Interviewer: The target is L-rhamnose mutarotase from Microbacteriaceae: MTSRPTGETRVRRIAAVIGLPPENRDEYERLHREVWPAVLERIALSHIRNYSIYRHGDTLFSYFEYVGEDFEADMAAMASDPESQRWVSICHPLQRPFPERGEDEWWMRIDEVFHTD

The starting minibinder is: NKEELREELRAAEENYREQQRTAERMLEKALRRARRGGGDKGIAYYNYFNLKASYYGAYEQRRRRLLRLLEAQ

Here is the predicted structure of the unmutated complex.
């Protein structure tokens, strides 16, 4: 067995949390039943895989994997994509960021305490 | 009254422009920190994307509301 697991050092895992007030729950979930095709395409082009959003109570938990070779470039491309920017600008007002988040965060990134392939 | 609403609209736009500049400064700061080993440039852009989209979304909602109120005058 090799000492370096296949894919682990090349796969980035991003987990984050944000609040979702109860009055916005139905609209947020309605939007995510039909995510715009252009947004889905940008996600794939930026080499993001297994992008899931879970809800428990008033908290959203997001998880995605990045499997590309240039994380900076792929995230910069996401940030420059007009359709993706428009999509999240509709979704973000429905959310409530945690007050303890970092100063440059909207979604608050959380620690990975365990991983297995 | 209409004049107060027009002033609020101008102030909302100016505040949004300041927020855009703030998001850009935070990105630059995060990128500099990453070059010194204190972070990740991809995470810097991820945060930047989400933050600037939140500013735009809030501004669009406020602008639509103010325009509706102006039309009701």
């Amino acid at each position: 067995m090799t000492s370096r697991p296949t894919g682990e050092t090349r796969v980035r895992r991003i987990a984050a949390v944000i609040g979702l007030p109860p009055e916005n729950r139905d609209e947020y979930e309605r939007l995510h039943r039909e995510v715009w095709p252009a947004v889905l395409e940008r996600i794939a082009l930026s080499h993001i895989r297994n992008y899931s959003i879970y809800r428990h109570g008033d908290t959203l938990f997001s998880y995605f994997e990045y499997v590309g070779e240039d994380f900076e470039a792929d995230m910069a491309a996401m940030a420059s994509d007009p359709e993706s920017q428009r999509w999240v600008s509709i979704c973000h007002p429905l959310q409530r960021p945690f007050p303890e988040r970092g100063e440059d965060e909207w979604w608050m990134r959380i620690d990975e305490v365990f991983h297995t392939d | 009254n209409k004049e107060e609403l027009r002033e609020e609209l101008r102030a909302a736009e100016e505040n949004y422009r300041e927020q855009q500049r703030t998001a850009e400064r935070m990105l630059e700061k995060a990128l500099r920190r990453a070059r010194r080993g204190g972070g990740d440039k991809g995470i810097a852009y991820y945060n930047y994307f989400n933050l600037k989209a939140s500013y735009y979304g809030a501004y669009e909602q406020r602008r639509r509301r103010l325009l509706r109120l102006l039309e009701a005058q």

Designer: All structures and outcomes here are computed predictions, plausible but never checked by measurement.

Interviewer: The first candidate changes the binder's lysine 52 to tyrosine, tyrosine 56 to arginine and glycine 57 to serine. What happens?

Designer: It is expected to hurt badly. Position 52 loses its hydrogen bond to the backbone of the target's Ala79. Arg56 trades packing on the target's Ser89 for a hydrogen bond to Gln85, and Ser57 settles against Ser89 and Pro93. These exchanges don't readily explain so large a drop.

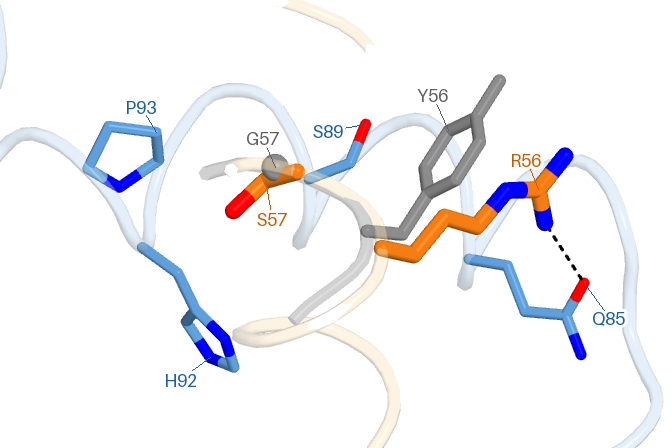
Glycine 57 to serine and tyrosine 56 to arginine, with old side chains gray, new ones orange, and the target's Gln85, Ser89, His92 and Pro93 blue. Dashes in these pictures mark polar contacts in a single prediction; the description keeps to bonds found in a majority of the models.

Interviewer: What about isoleucine 43 to aspartate, asparagine 50 to glutamine and lysine 52 to serine?

Designer: That should hurt. Asp43 forms a salt bridge with the target's Arg109 but gives up packing on Phe71, and short Ser52 no longer reaches Ala79. Gln50 keeps the bonds to the target's His92, so I suspect the other mutations.

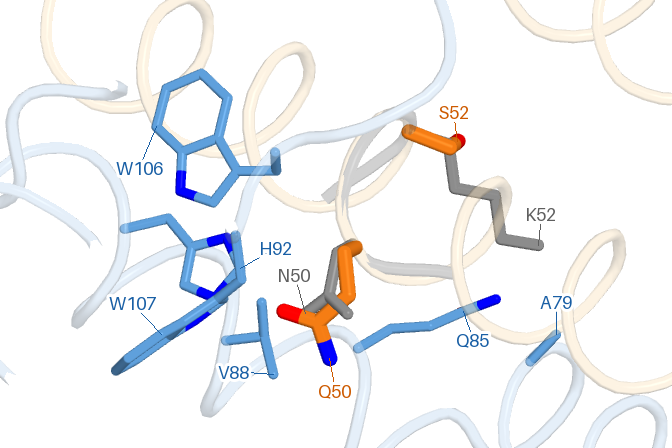
Asparagine 50 to glutamine and lysine 52 to serine, near the target's Ala79, Gln85 and His92.

Interviewer: And glycine 42 to methionine, asparagine 50 to glutamate and alanine 53 to isoleucine?

Designer: This is expected to hurt severely, and no reliable binding arrangement emerges. Gly42 sits beside the target's Phe71 and Ala53 against Val88, so crowding is possible, but I have no new contacts to judge from.

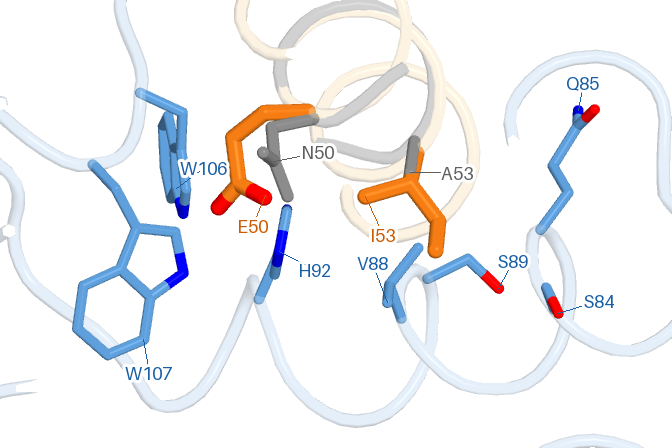
Alanine 53 to isoleucine and asparagine 50 to glutamate, overlaid on the earlier pose near the target's Val88 and His92.

Interviewer: Suppose we change lysine 29 to tyrosine, phenylalanine 49 to aspartate and glycine 57 to leucine.

Designer: Expect it to hurt greatly, again with the binder's placement uncertain. Lys29's salt bridge to the target's Glu103 becomes impossible. Phe49 normally covers the target's Met78, Ala79, Ser84, Gln85 and Val88, a largely nonpolar patch where burying a charge is probably costly.

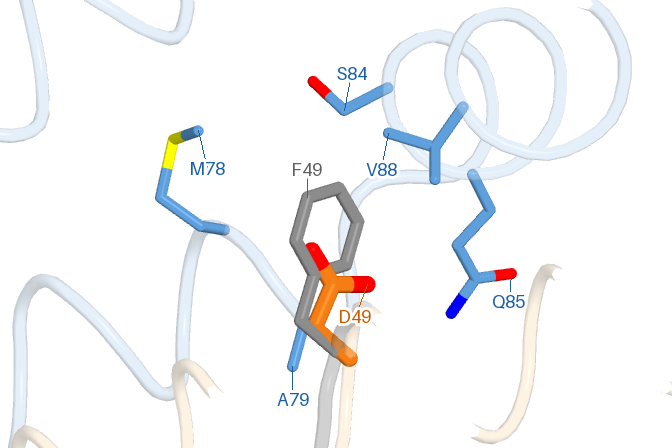
Phenylalanine 49 to aspartate, beside the target's Met78, Ala79 and Val88.

Interviewer: How about methionine 26 to leucine, leucine 27 to phenylalanine and asparagine 50 to glutamine?

Designer: Little change is expected, so the start remains the running best. In the binder's first helix, Leu26 keeps the packing on the target's Glu103 and Asp104, while position 27 stays off the interface. Gln50 rests on the target's His92 and Trp107, without the old hydrogen bonds.

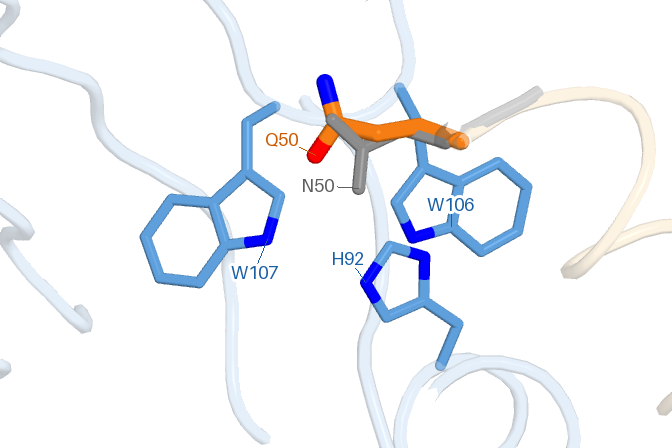
Asparagine 50 to glutamine, with the target's His92, Trp106 and Trp107.

Interviewer: Take lysine 41 to arginine, phenylalanine 49 to valine and leucine 51 to glutamine.

Designer: Together they are expected to hurt a lot. Arg41 adds a salt bridge to the target's Glu72, and Gln51 only grazes the loop around Asp104. Val49 touches the target's Met75 but abandons Ser84, Gln85 and Val88, apparently too small to span the patch.

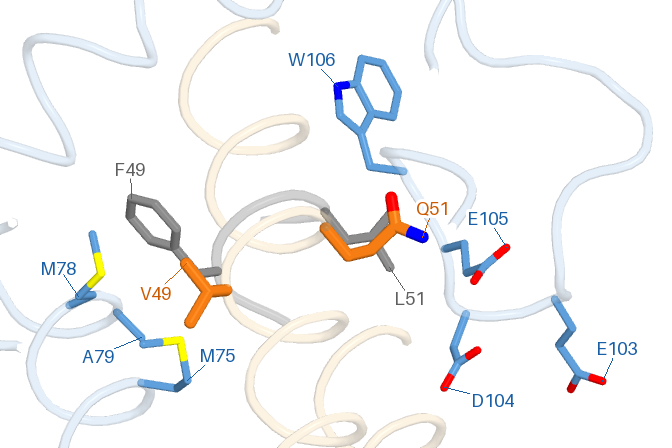
Phenylalanine 49 to valine and leucine 51 to glutamine, near the target's Met75, Ala79 and Asp104.

Interviewer: What follows from lysine 41 to alanine, glycine 42 to leucine and isoleucine 43 to valine?

Designer: They should hurt considerably. Ala41 leaves the target's Glu72, and Leu42 presses against Arg12, Ile14 and Phe71. The binder's Asp40 and Val43 both lose Phe71, suggesting that bulk at the start of the second helix displaces its neighbors.

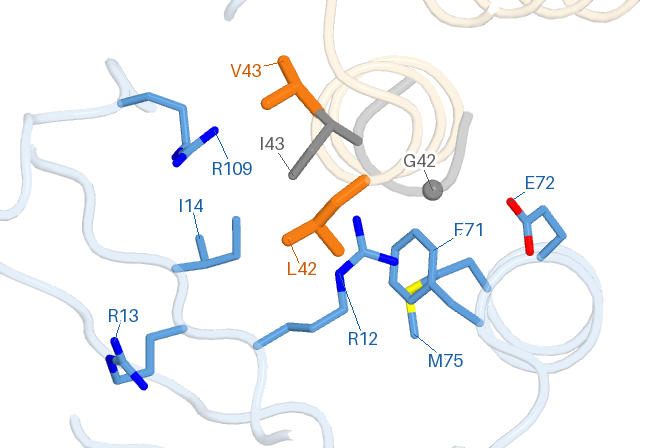
Glycine 42 to leucine and isoleucine 43 to valine, with the target's Arg12, Ile14, Phe71 and Arg109.

Interviewer: And asparagine 47 to aspartate, lysine 52 to phenylalanine and alanine 58 to isoleucine?

Designer: These are expected to neither help nor hurt. Asp47 pairs with the target's Arg109 but sits near the like charges of Asp104 and Glu105. Phe52 loses the bond to the target's Ala79, while Ile58 gains packing on Pro93 and Trp106. Gains and losses may cancel.

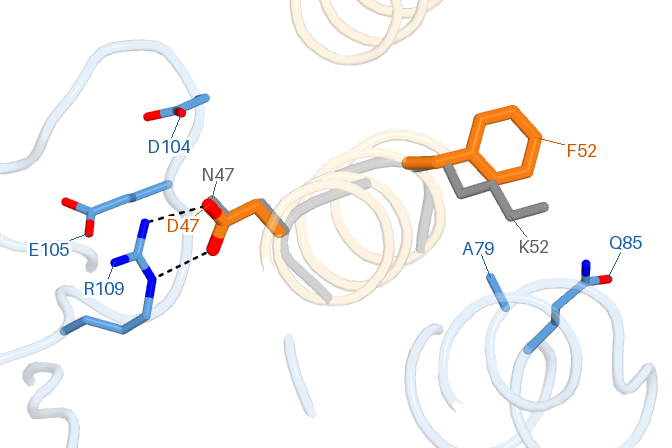
Asparagine 47 to aspartate and lysine 52 to phenylalanine, near the target's Ala79, Asp104 and Arg109.

Interviewer: Consider lysine 29 to arginine, alanine 30 to methionine and alanine 53 to methionine.

Designer: The set is expected to hurt. Arg29 and Met30 both engage the target's Asp104, and Met53 reaches Gln85 as well as Val88. However, the binder's Tyr48 and Lys52 let go of the target's Ala79, so the added bulk may shift the helix.

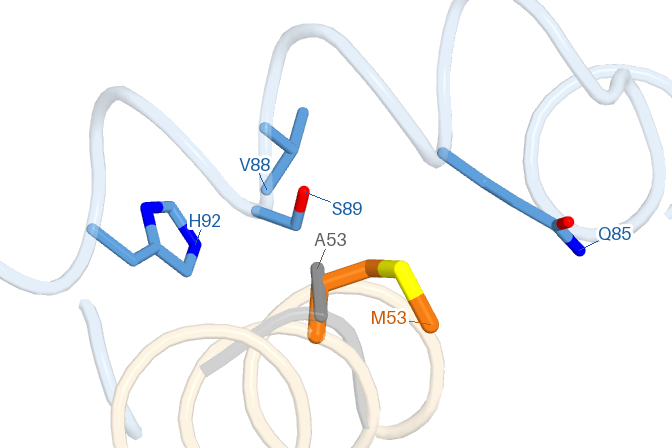
Alanine 53 to methionine, facing the target's Gln85 and Val88.

Interviewer: What about tyrosine 46 to tryptophan, alanine 53 to asparagine and serine 54 to alanine?

Designer: This is expected to help, and it becomes the running best. Tyr46 touched the target's Phe64 and Arg109; Trp46 adds Ile14, Met75 and Trp107, plausibly filling a hydrophobic pocket better. Asn53 extends from the target's Val88 to Gln85 and Ser89, Ala54 stays on His92 and Trp106, and the binder's Lys52 gains a bond to Gln85. No single mutation can take the credit.

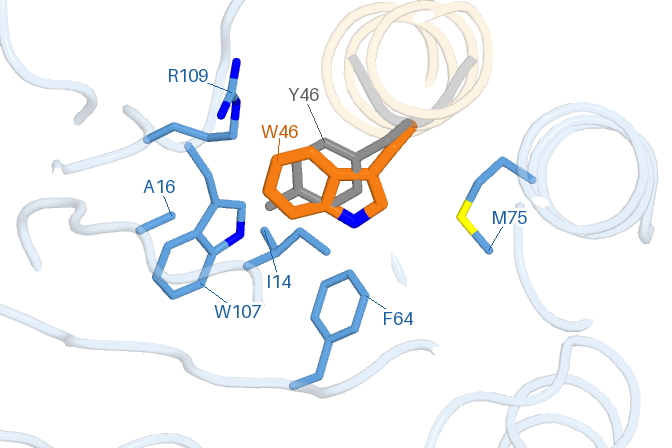
Tyrosine 46 to tryptophan, among the target's Ile14, Phe64, Met75, Trp107 and Arg109.

Interviewer: On that design, how do lysine 41 to glutamate, asparagine 50 to glutamate and alanine 54 to valine fare?

Designer: They are expected to hurt sharply. Glu41 faces the like charge of the target's Glu72, and Glu50 loses the hydrogen bond to His92. Val54 adds the target's Pro93, but the binder's Trp46 slips off Ile14 and Arg109.

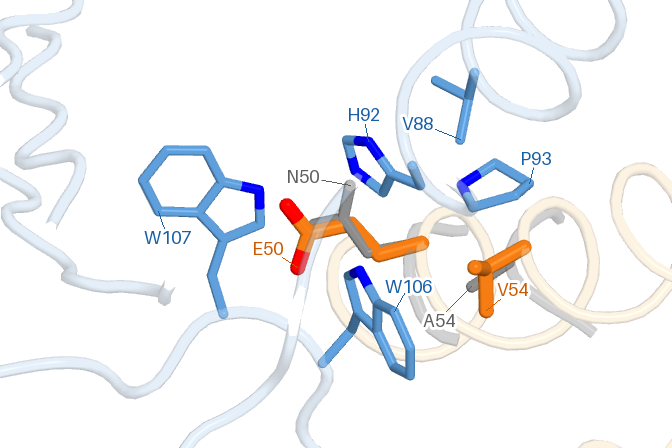
Alanine 54 to valine and asparagine 50 to glutamate, near the target's His92, Pro93 and Trp106.

Interviewer: And lysine 52 to threonine, asparagine 53 to aspartate and alanine 54 to isoleucine?

Designer: Those should hurt badly. Thr52 loses the bonds to the target's Ala79 and Gln85, and Asp53 loses Ser89. Ile54 makes a backbone hydrogen bond with the target's His92, but the binder's Asn50 loses its own bond there, perhaps through crowding.

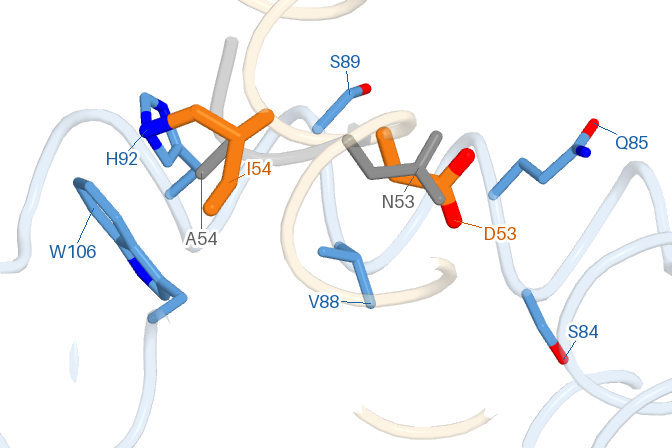
Asparagine 53 to aspartate and alanine 54 to isoleucine, with the target's Gln85, Ser89 and His92.

Interviewer: What of tyrosine 45 to isoleucine, tryptophan 46 to glutamate and phenylalanine 49 to leucine?

Designer: I expect them to hurt severely; the complex has no trustworthy predicted structure. The rings that covered the target's Met75, Phe64 and Val88 vanish together, and Glu46 would put a charge in a mostly hydrophobic pocket.

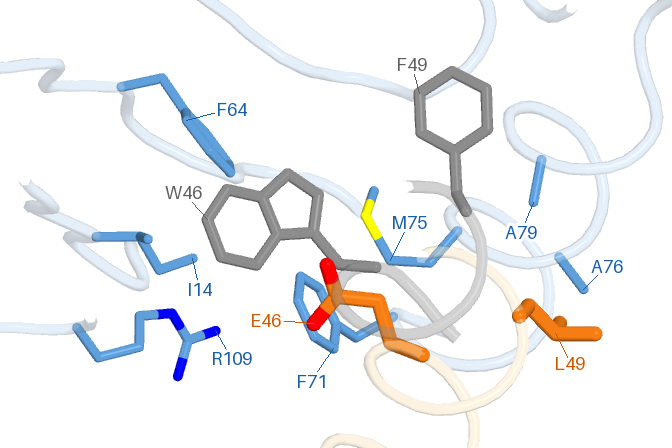
Tryptophan 46 to glutamate and phenylalanine 49 to leucine, near the target's Ile14, Phe64 and Met75.

Interviewer: How about tyrosine 45 to tryptophan, tryptophan 46 to phenylalanine and phenylalanine 49 to isoleucine?

Designer: This too is expected to hurt greatly. Trp45 gains a hydrogen bond to the target's Glu72, but Phe46 misses Trp107, and Ile49 retreats from Ser84, Gln85 and Val88. The binder's Lys52 also loses its bonds. Hydrophobicity without the right shape seems insufficient.

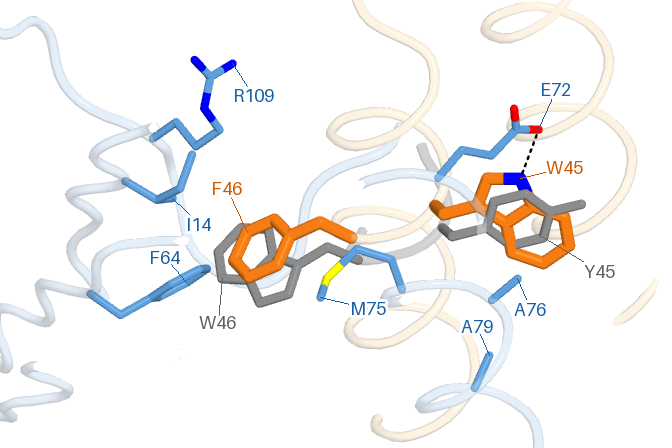
Tryptophan 46 to phenylalanine and tyrosine 45 to tryptophan, with the target's Phe64, Glu72 and Met75.

Interviewer: Suppose we make glycine 42 to lysine, isoleucine 43 to valine and tyrosine 45 to phenylalanine.

Designer: That should hurt a great deal. Lys42 lies on the target's Phe71, which the binder's Asp40 and Val43 lose. Phe45 keeps the target's Glu72 but leaves Met75 and Ala76. Again, a side chain at 42 may disturb the fit.

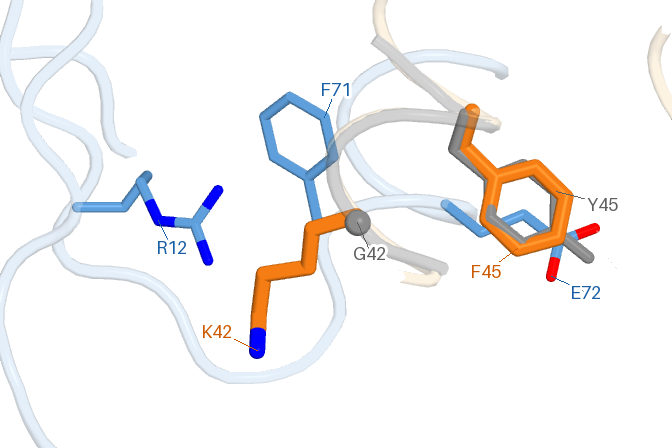
Tyrosine 45 to phenylalanine and glycine 42 to lysine, with the old binder overlaid on the new pose near the target's Arg12, Phe71 and Glu72.

Interviewer: And lysine 52 to methionine, asparagine 53 to isoleucine and alanine 54 to isoleucine?

Designer: They are expected to hurt heavily, leaving no dependable docking. Methionine cannot supply lysine's hydrogen bonds to the target's Ala79 and Gln85, and the branched isoleucines may crowd Val88 and His92.

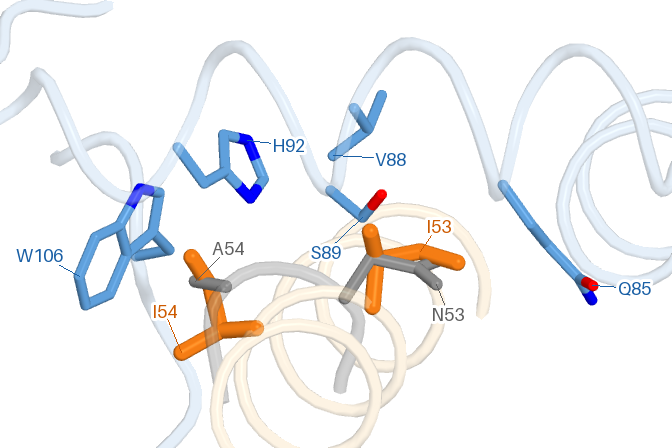
Asparagine 53 to isoleucine and alanine 54 to isoleucine, near the target's Val88, His92 and Trp106.

Interviewer: What about arginine 17 to valine, arginine 21 to lysine and asparagine 50 to glutamine?

Designer: The expected effect is about neutral, and the running best stands. Positions 17 and 21 make no lasting target contact, and Gln50 preserves the hydrogen bond to the target's His92. The binder's Trp46 trades the target's Ile14 and Arg109 for Tyr51 and Met78.

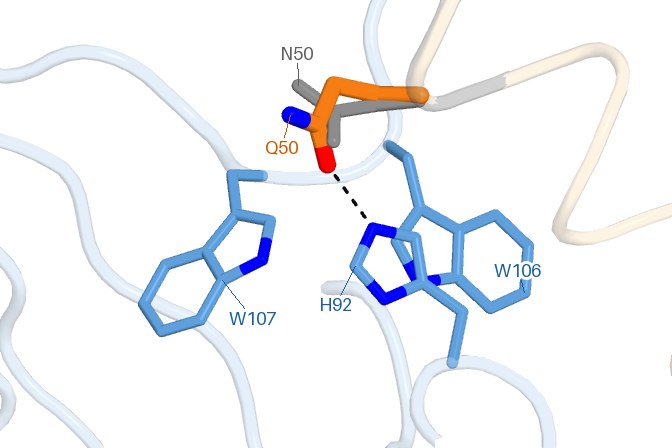
Asparagine 50 to glutamine, beside the target's His92, Trp106 and Trp107.

Interviewer: Take methionine 26 to leucine, lysine 41 to alanine and alanine 58 to isoleucine.

Designer: These are expected to help, and they carry forward as the running best. Leu26 stays on the target's Glu103 and Asp104, and Ala41 on Glu72. Ile58 packs against the target's Pro93, which alanine only brushed. That is a plausible source of the gain, though each mutation also appeared in a candidate that brought no improvement.

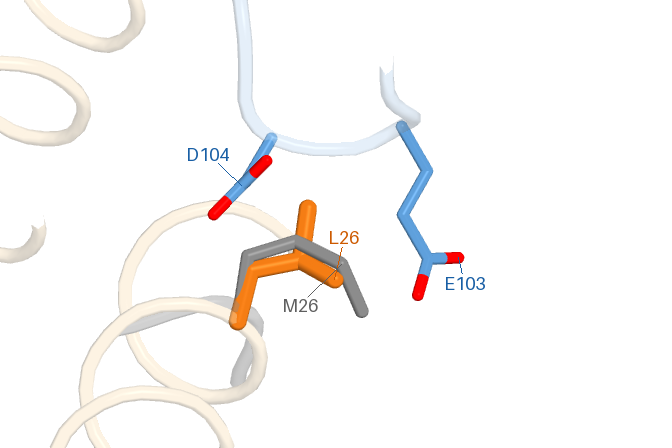
Methionine 26 to leucine, against the target's Glu103 and Asp104.

Interviewer: And leucine 31 to lysine, glycine 42 to tyrosine and phenylalanine 49 to tyrosine?

Designer: Expect those to hurt badly. Lys31 loses a faint touch on the target's Glu72. Tyr42 reaches the target's Arg12, Ile14, Phe64, Tyr66 and Phe71, but the binder's Asp40 and Ile43 lose Phe71. Tyr49 keeps only the target's Met78 and Ala79; its hydroxyl may fit poorly.

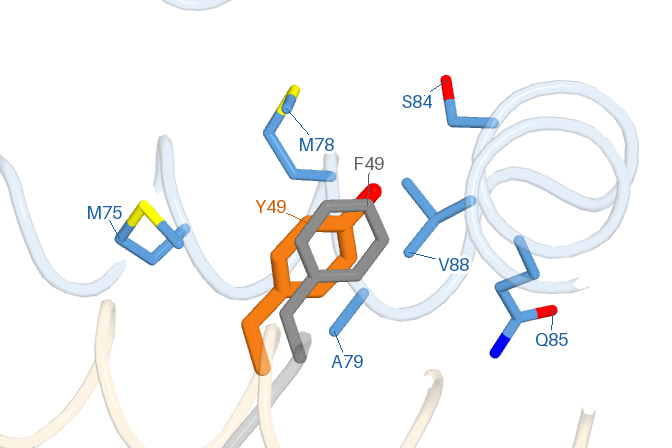
Phenylalanine 49 to tyrosine, with the target's Met78, Ala79, Gln85 and Val88.

Interviewer: Which design is best overall?

Designer: The one combining Leu26, Ala41, Trp46, Asn53, Ala54 and Ile58. It is predicted to be far better than the start, with a confidently modelled interface: NKEELREELRAAEENYREQQRTAERLLEKALRRARRGGGDAGIAYWNYFNLKNAYYGIYEQRRRRLLRLLEAQ

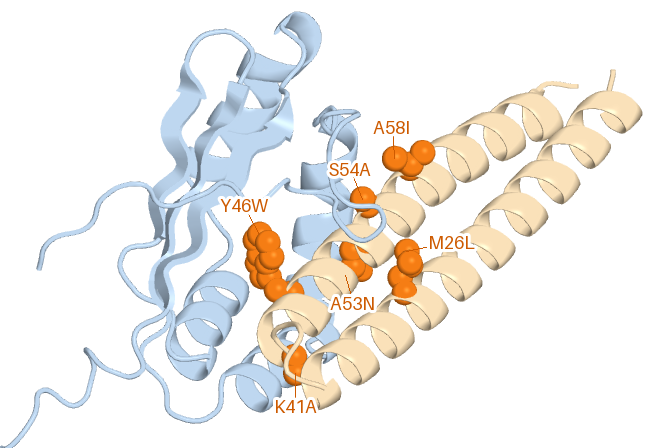
The final complex, with the target pale blue, the binder pale orange and side chains that differ from the start as orange spheres.

Interviewer: What does this target want from a binder?

Designer: The predictions favor an aromatic core on the binder's second helix: Tyr45 over the target's Met75 and Ala76, Trp46 in the pocket by Phe64 and Trp107, and Phe49 spanning Met78 to Val88. Around it, they favor Ile43 on the target's Phe71, an amide at 50 by His92, Asn53 by Ser89, a small residue at 54 and isoleucine at 58 on Pro93. At the edges, the binder's Lys29 and Asp40 pair with the target's Glu103 and Arg12, and Lys52 supplies useful but sometimes dispensable hydrogen bonds.

They disfavor replacing Gly42 or Phe49, adding branched bulk at 53 or 54, and putting acids at 41, 46 or 50. Since the mutations came in groups, these preferences are inferences, but new contacts generally seem a poor trade when they dislodge existing packing.